# Designing a minibinder against an Aquirufa DUF1330 protein

The binder covers a small patch on a DUF1330 domain-containing protein from Aquirufa. A helix near the target's N terminus presents a leucine, a tyrosine and a phenylalanine, bordered by polar and charged residues from both ends of the chain.

Target sequence: MNRLQFYFKAQTAHGLHSPSIYSLYCEVLNPYLKGQLSYSQLKEALANRYSDCTIMEIQSYKDIAKIPQNTILLFEKPHSQEKIWNEIHSHEGVIQTVDLFDLGILFLKPICPKQHFYLRKMD

Starting binder, 82 residues: PDALERFVDANPQIESPEDRRGILRELVRRLDRFLVRLRKAKPENYDDYGDDFIRIMSLVERALPDSPELQARTNAVAEIVN

Predicted complex (target, then binder):
């Protein structure tokens, strides 16, 4: 998927009906997408918001079953590795997933329905 | 940021009919020029156009979100790339 296709597929706050994703988008993800947060500040904001979770960065890891369920995975440039990205976010052990085009965020905690979001910045 | 971007940044509500017409004309021109480039491009190169399009759409959404002329052009982009 290219950036133009992503723009038309992705949602902003207006299309989000999940209260938890809506709150995450407005308070953390959209500020990051707008350049108001660095990547390092994004990681800190996620760690503070999900204080019972561990942040782990991955590039091509496939063995989800061995990762603790209290883990949030950060996948850089998922569309440069589209096959791997599709395999990871469709895995049964990955619950909520967020595609920001240049970054993937994967939530392994099984406390909500499995759902995949394409999110872009809203000015 | 260019002059139009600075103007829209400084004026979150543009109510002057003359200003709205001028902004519409400029955004139509930018989208029409973008469409000319996109129609000549190979699909494998569409990623190179993403930043330019997003920059135009940021202005559209902030200044004239409900313009039929701009909506028609964004729909034309969608038809080419989807």
């Amino acid at each position: 998927m290219n950036r133009l296709q992503f723009y038309f597929k992705a949602q902003t706050a207006h299309g989000l009906h999940s209260p938890s994703i809506y709150s995450l988008y407005c308070e953390v993800l959209n500020p990051y997408l707008k350049g108001q947060l660095s990547y390092s500040q994004l990681k800190e904001a996620l760690a503070n918001r999900y204080s019972d979770c561990t942040i782990m960065e991955i590039q091509s890891y496939k063995d989800i079953a061995k990762i603790p369920q209290n883990t949030i995975l950060l996948f850089e440039k998922p569309h440069s590795q589209e096959k791997i990205w599709n395999e990871i976010h469709s895995h049964e052990g990955v619950i909520q997933t967020v595609d920001l085009f240049d970054l993937g965020i994967l939530f392994l905690k099984p406390i909500c329905p499995k759902q995949h979001f394409y999110l872009r910045k809203m000015d | 940021p260019d002059a139009l971007e600075r103007f829209v940044d400084a004026n979150p509500q543009i109510e002057s009919p003359e200003d709205r017409r001028g902004i519409l004309r400029e955004l139509v021109r930018r989208l029409d020029r973008f469409l000319v480039r996109l129609r000549k491009a190979k699909p494998e190169n569409y990623d190179d156009y993403g930043d330019d399009f997003i920059r135009i759409m940021s202005l559209v959404e902030r200044a004239l979100p409900d313009s039929p002329e701009l909506q028609a052009r964004t729909n034309a982009v969608a038809e080419i790339v989807n």

The structures and outcomes here are all computed predictions, not laboratory measurements.

At the start, the binder's third and fourth helices make most of the contacts. Its Phe53 lies against the target's Leu4, Tyr7 and Phe8, while its Asp47, Ser58 and Glu61 form hydrogen bonds around them. Every substitution is made in the binder, and each variant is compared with its parent sequence, the best design up to that point.

## Variant 1

Leucine goes in place of Asp47, which touches target Asn2 and hydrogen-bonds to the backbone of target Arg3, and isoleucine in place of the central Phe53. Predicted binding deteriorates, and the binder cannot be placed reliably. Leucine cannot make that hydrogen bond and isoleucine offers less surface than a ring, so either could be responsible.

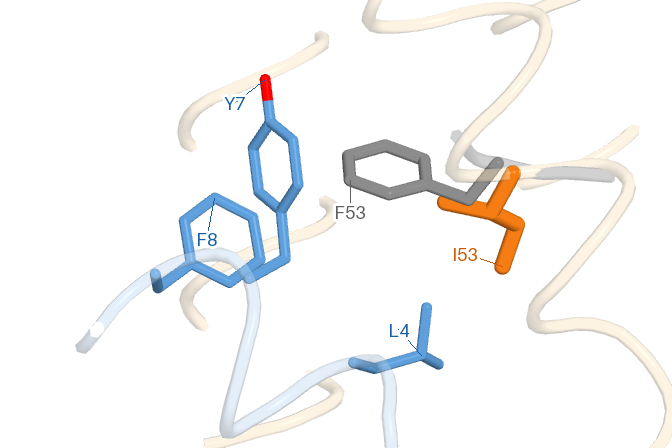
Isoleucine in place of Phe53, laid onto the parent's pose, with the old side chain gray, the new one orange, and target Leu4, Tyr7 and Phe8 blue. These views use one predicted model apiece and draw its polar contacts as dashes; some don't hold up in repeat predictions, and the text doesn't count them.

## Variant 2

This variant has alanine in place of Gly50, glutamate in place of Ile54 and valine in place of Thr74. The old residues only graze the target: Gly50 at its Arg3 and Leu4, Ile54 at its Tyr7 and Lys121, and Thr74 at its Phe8. Next to the parent sequence, the variant is predicted to bind better, and all three substitutions are carried forward.

Ala50, Glu54 and Val74 now rest against target Arg3, Tyr7 and Phe8 respectively, although binder Arg62 loses contact with target Asp123. Firmer packing at three loose spots probably explains the gain, but the credit cannot be divided.

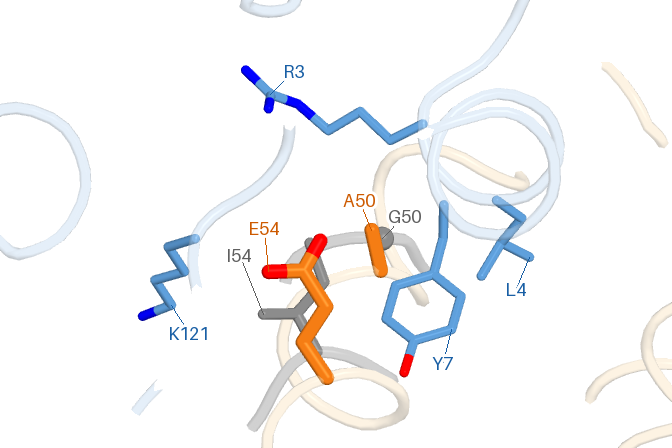
Alanine in place of Gly50 and glutamate in place of Ile54, with target Arg3, Leu4, Tyr7 and Lys121.

## Variant 3

Phenylalanine goes in place of Asp47, which holds target Asn2 and Arg3, and histidine in place of Ser58, which hydrogen-bonds to target Asp123. Predicted affinity is greatly diminished, and no dependable binding mode emerges. Large rings may fit poorly where small polar groups make hydrogen bonds.

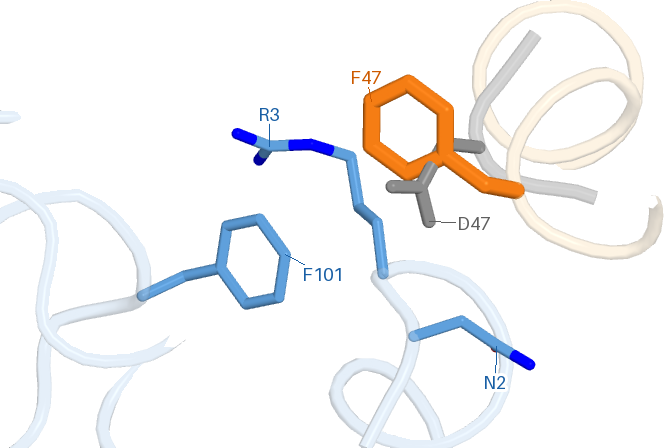
Phenylalanine in place of Asp47, with target Asn2, Arg3 and Phe101.

## Variant 4

Here we have aspartate in place of Leu38, threonine in place of Met57 and threonine in place of Asn82. Met57 lies against target Tyr7, while Leu38 only brushes target Leu4, and the terminal Asn82 skims target Gln5 and Phe8. The combination is modelled as strongly affinity-reducing, with an uncertain pose. A charge beside the target's leucine and less cover for its tyrosine are both plausible costs.

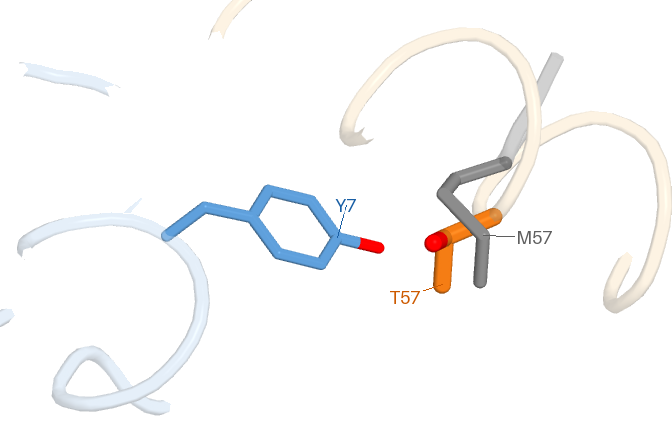
Threonine in place of Met57, laid onto the parent's pose, with target Tyr7.

## Variant 5

Leucine goes in place of Phe53, which spans target Leu4, Tyr7 and Phe8, and isoleucine in place of Val74, which meets that same Phe8. Binding is expected to weaken. Leu53 keeps the same partners, but Ile74, despite its extra carbon, hardly reaches the target's Phe8. Both substitutions remain hydrophobic, which suggests that shape matters here.

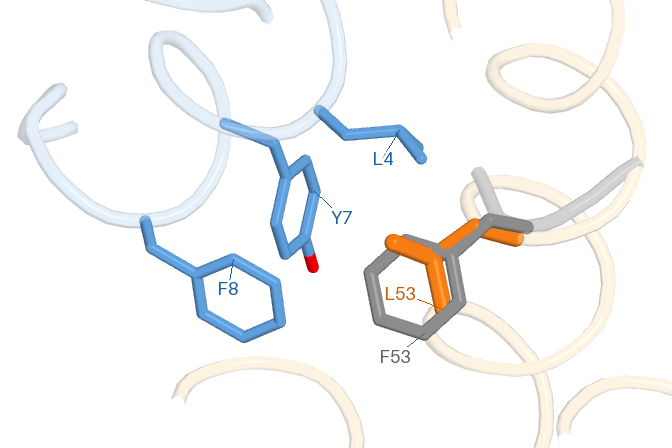
Leucine in place of Phe53, with target Leu4, Tyr7 and Phe8.

## Variant 6

Two neighbours on helix 3 change: tryptophan in place of Tyr46, which contacts target Asn2 and Leu4, and phenylalanine in place of Asp47, the partner of the target's Arg3 backbone. The variant is predicted to bind far worse than its parent. It finds no convincing position, perhaps because two bulky rings crowd this edge while the aspartate's hydrogen bond is removed.

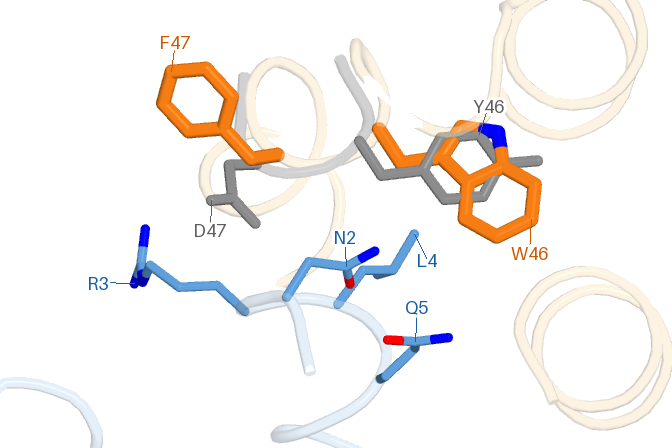
Tryptophan in place of Tyr46 and phenylalanine in place of Asp47, with target Asn2, Arg3, Leu4 and Gln5.

## Variant 7

The substitutions are aspartate in place of Ser58, tryptophan in place of Glu61 and arginine in place of Val81. Ser58 hydrogen-bonds to target Asp123, Glu61 engages target Tyr7 and Arg120, and Val81 nestles among target Leu4, Gln5 and Phe8. Computed affinity falls steeply, and the complex is poorly defined. Each could hurt, by setting acid against acid, removing a salt bridge, or bringing charge into a hydrophobic contact.

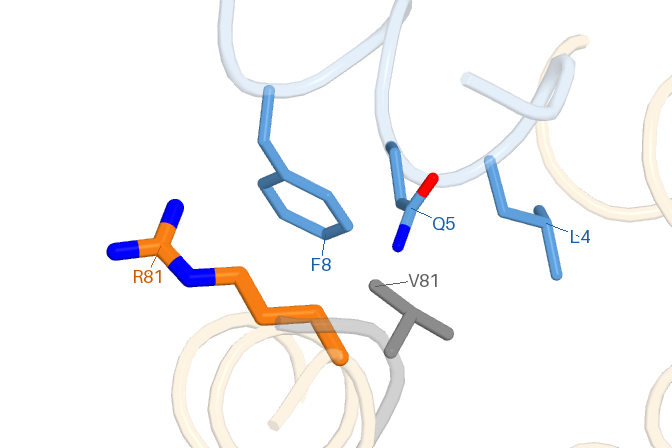
Arginine in place of Val81, laid onto the parent's pose, with target Leu4, Gln5 and Phe8.

## Variant 8

The only substitution is tyrosine in place of Met57, which leans on target Tyr7. It is predicted to be a strongly affinity-reducing change, leaving no trustworthy pose. Flexible methionine presumably fits against the target's ring in a way that a rigid, wider tyrosine cannot.

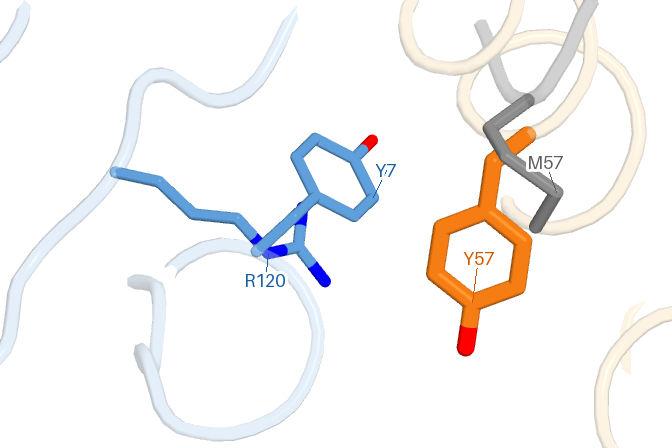
Tyrosine in place of Met57, with target Tyr7 and Arg120.

## Variant 9

This variant puts leucine in place of Glu61, isoleucine in place of Ala78 and lysine in place of Val81. Glu61 bonds to target Tyr7 and Arg120, and the other two meet target Phe8 from helix 4. Modelled binding deteriorates sharply, and the binder's placement is unresolved. Lost polar bonds, crowding at the target's Phe8 and a partly buried lysine could all contribute.

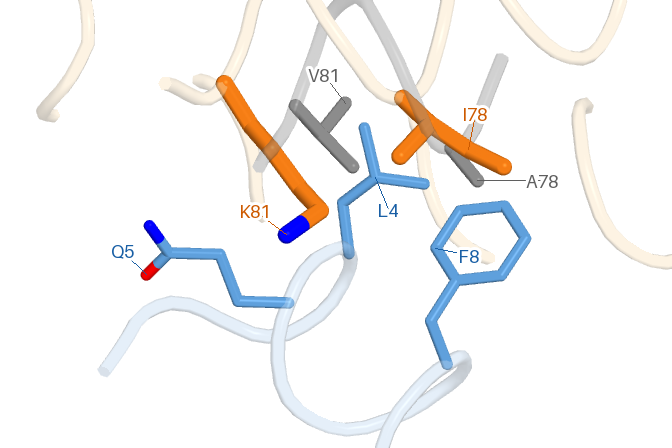
Lysine in place of Val81 and isoleucine in place of Ala78, with target Leu4, Gln5 and Phe8.

## Variant 10

Glutamate goes in place of Asp47, beside target Asn2 and Arg3; tyrosine in place of Met57, on target Tyr7; and glutamine in place of Val77, on target Phe8. Next to the parent, the variant is expected to bind far worse, and it has no reliable pose. Tyr57 causes a large predicted loss by itself, so we learn little about the other two.

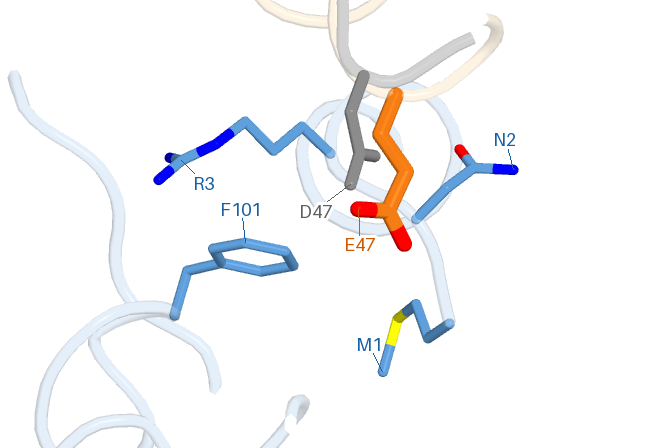
Glutamate in place of Asp47, laid onto the parent's pose, with target Met1, Asn2, Arg3 and Phe101.

## Variant 11

Three side chains shrink, with threonine in place of Tyr46, alanine in place of Glu61 and alanine in place of Val81. Tyr46 and Val81 both help cover target Leu4, and Glu61 bonds to target Tyr7 and Arg120. Predicted affinity is much diminished, with no settled binding mode. The likely cause is the removal of packing and polar bonds together.

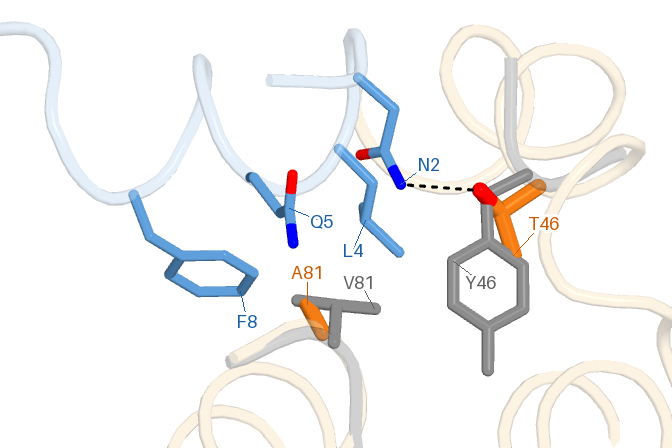
Alanine in place of Val81 and threonine in place of Tyr46, with target Asn2, Leu4, Gln5 and Phe8.

## Variant 12

Phenylalanine goes in place of Leu38, which only just reaches target Leu4 from helix 2, and aspartate in place of Glu61, the partner of target Tyr7 and Arg120. The pair is computed to be affinity-reducing.

Phe38 and Ala50 now contact target Leu4, and Glu54 gains a salt bridge to target Arg3, while Val81 loses its backbone hydrogen bond to target Gln5. Asp61 merely grazes target Tyr7 and makes neither of the glutamate's bonds. Its shorter reach may outweigh the gains elsewhere.

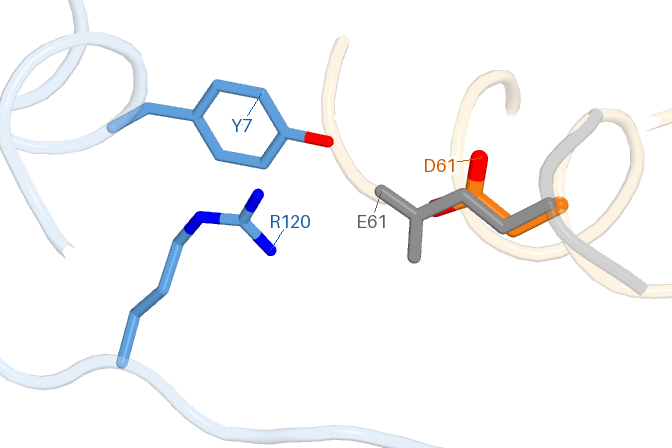
Aspartate in place of Glu61, with target Tyr7 and Arg120.

## Variant 13

Alanine goes in place of Gly22, a helix 2 residue with no steady target contact. Predicted binding improves, and this becomes the parent sequence. Ala22 makes no steady contact either, so the interface does not explain the gain. Alanine favors helices more than glycine does and may stabilize the binder's fold.

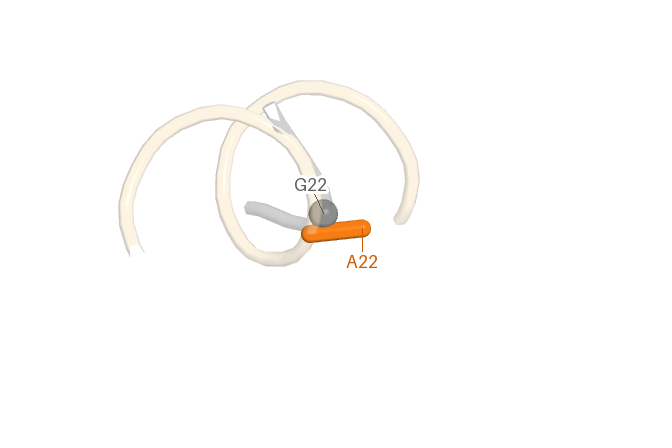
Alanine in place of Gly22, with no target residue close enough to be drawn.

## Variant 14

Asparagine goes in place of Ser58, which hydrogen-bonds to target Asp123, and phenylalanine in place of Val74, which abuts target Phe8. The variant is predicted to bind worse than its parent. Both new residues touch the same partners, but Asn58 makes no hydrogen bond. That loss may be the cost, or the larger ring may fit less comfortably.

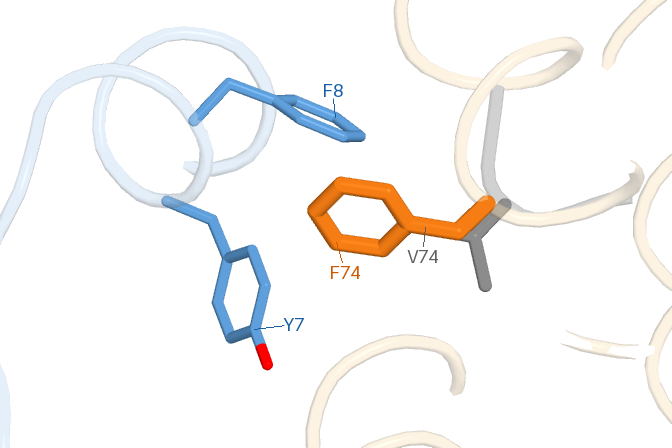
Phenylalanine in place of Val74, with target Tyr7 and Phe8.

## Variant 15

Here leucine stands in place of Asp47, which holds target Asn2 and Arg3, and asparagine in place of Glu54, which rests on target Tyr7. Expected affinity drops a long way, and the binder has no well-defined position. Every replacement of Asp47 so far has come with an uncertain pose, which points to its hydrogen bond, although none tests it alone.

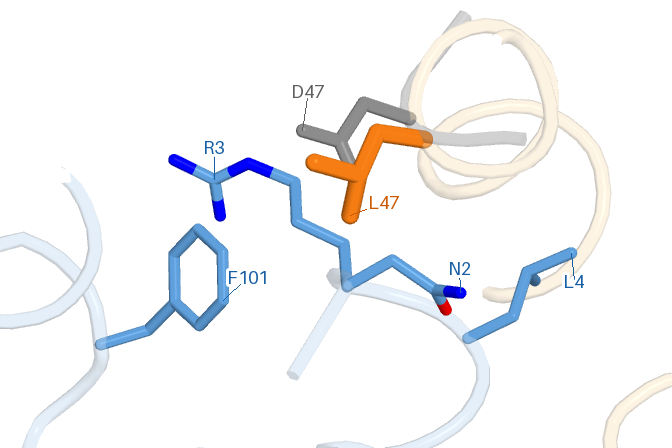
Leucine in place of Asp47, laid onto the parent's pose, with target Asn2, Arg3, Leu4 and Phe101.

## Variant 16

Phenylalanine in place of Tyr46 removes the hydroxyl from a ring that contacts target Asn2 and Leu4. The change is modelled as roughly affinity-neutral, and the parent is kept. Phe46 makes the same contacts, so the hydroxyl appears dispensable.

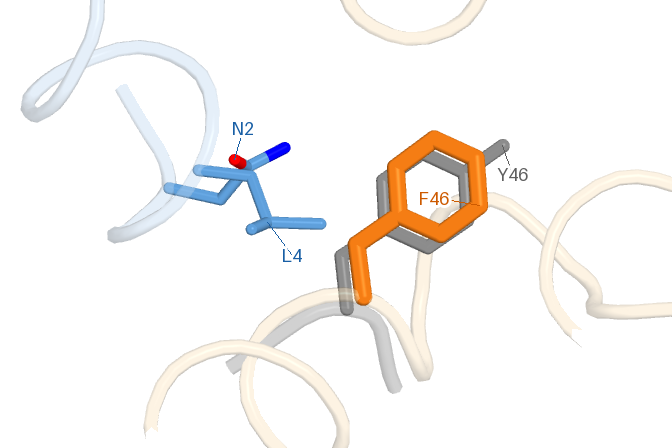
Phenylalanine in place of Tyr46, with target Asn2 and Leu4.

## Variant 17

This variant has phenylalanine in place of Leu38, at the fringe of target Leu4, and serine in place of Tyr46, which covers target Asn2 and Leu4. Binding is predicted to deteriorate.

Phe38 and Ala50 again meet target Leu4. Ser46 hydrogen-bonds to target Asn2 but gives up the ring's packing, and Asp47 no longer lies snugly against target Asn2 and Arg3. The ring probably supports this whole edge of the interface.

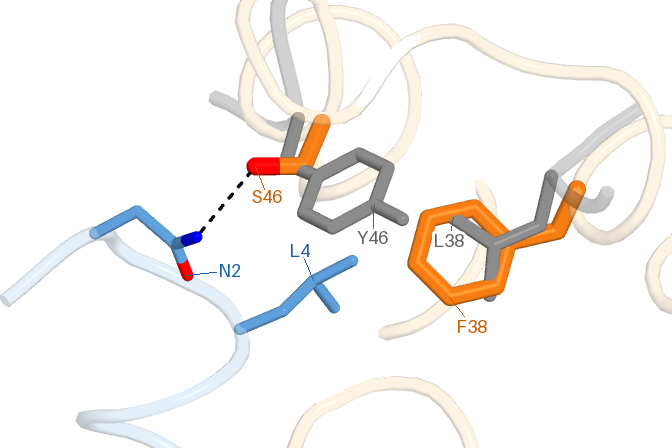
Serine in place of Tyr46 and phenylalanine in place of Leu38, with target Asn2 and Leu4.

## Variant 18

Phenylalanine in place of Tyr46, on target Asn2 and Leu4, comes with leucine in place of Val81, among target Leu4, Gln5 and Phe8. Predicted affinity is about the same, and the parent stays. Both positions keep their contacts, including the backbone hydrogen bond to target Gln5, so position 81 seems to accept a slightly larger aliphatic group.

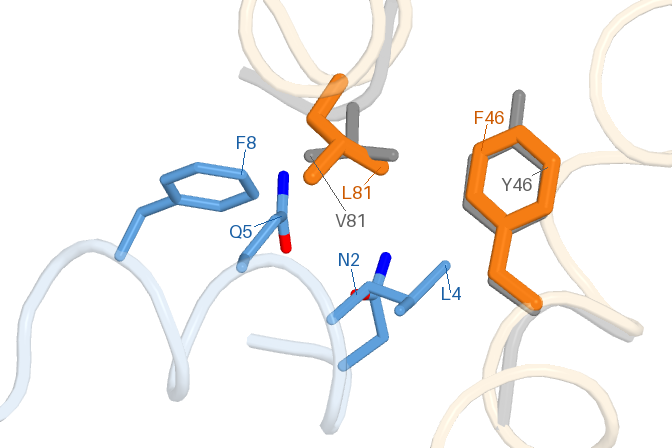
Leucine in place of Val81 and phenylalanine in place of Tyr46, with target Asn2, Leu4, Gln5 and Phe8.

## Variant 19

Alanine goes in place of Val28, which has no steady target contact, and phenylalanine in place of Leu38, which brushes target Leu4. This helix 2 pair is predicted to be affinity-enhancing, and both substitutions are kept.

Phe38 and Ala50 close in on target Leu4, and binder Asp51 and Glu54 form salt bridges with target Arg3, although Val81 loses its backbone hydrogen bond to target Gln5. Ala28 stays out of the interface. Unlike variants 12 and 17, this one retains both Glu61 and Tyr46, which may let the added packing pay off. A contribution from Ala28 cannot be excluded.

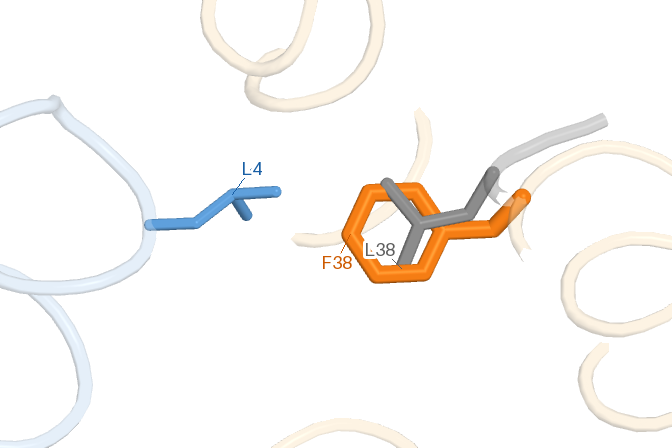
Phenylalanine in place of Leu38, with target Leu4.

## The final design and what the target favors

Variant 19 is the best design overall, with a confidently modelled interface and far better predicted binding than the start. It carries alanine in place of Gly22, Val28 and Gly50, phenylalanine in place of Leu38, glutamate in place of Ile54 and valine in place of Thr74.

Final binder: PDALERFVDANPQIESPEDRRAILRELARRLDRFLVRFRKAKPENYDDYADDFERIMSLVERALPDSPELQARVNAVAEIVN

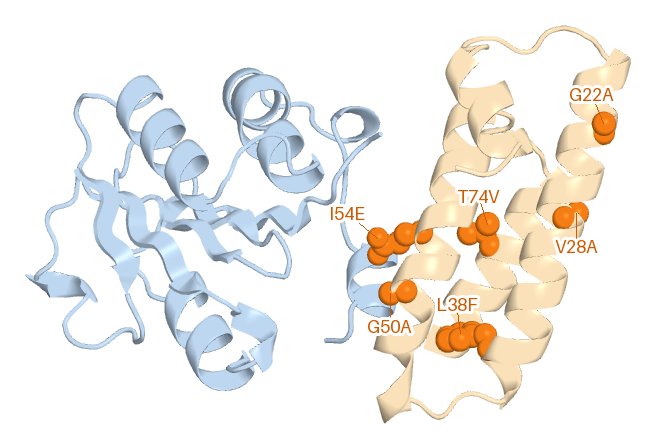
The final complex, with the target pale blue, the binder pale orange and the side chains that differ from the start as orange spheres.

The predictions favor a closely fitted hydrophobic surface over the target's Leu4, Tyr7 and Phe8, centred on binder Phe53. Target Leu4 is best covered by phenylalanine at binder position 38, tyrosine or phenylalanine at 46, and alanine at 50. Target Tyr7 suits a flexible methionine at 57. Target Phe8 suits modest aliphatic groups: valine at 74 and 77, alanine at 78, and valine or leucine at 81.

Around that core, they favor polar side chains of suitable length: Asp47 for the backbone of target Arg3, Asp51 and Glu54 for its charge, Ser58 for target Asp123, and Glu61 for target Tyr7 and Arg120. Away from the interface, alanine is preferred to glycine at 22.

Most substitutions come in groups, so the clearest single warning is against tyrosine at 57. More tentatively, the predictions argue against replacing Asp47 or Ser58, shortening Glu61, losing the rings at 46 and 53, enlarging 74 or 78, and putting charge at 38 or 81.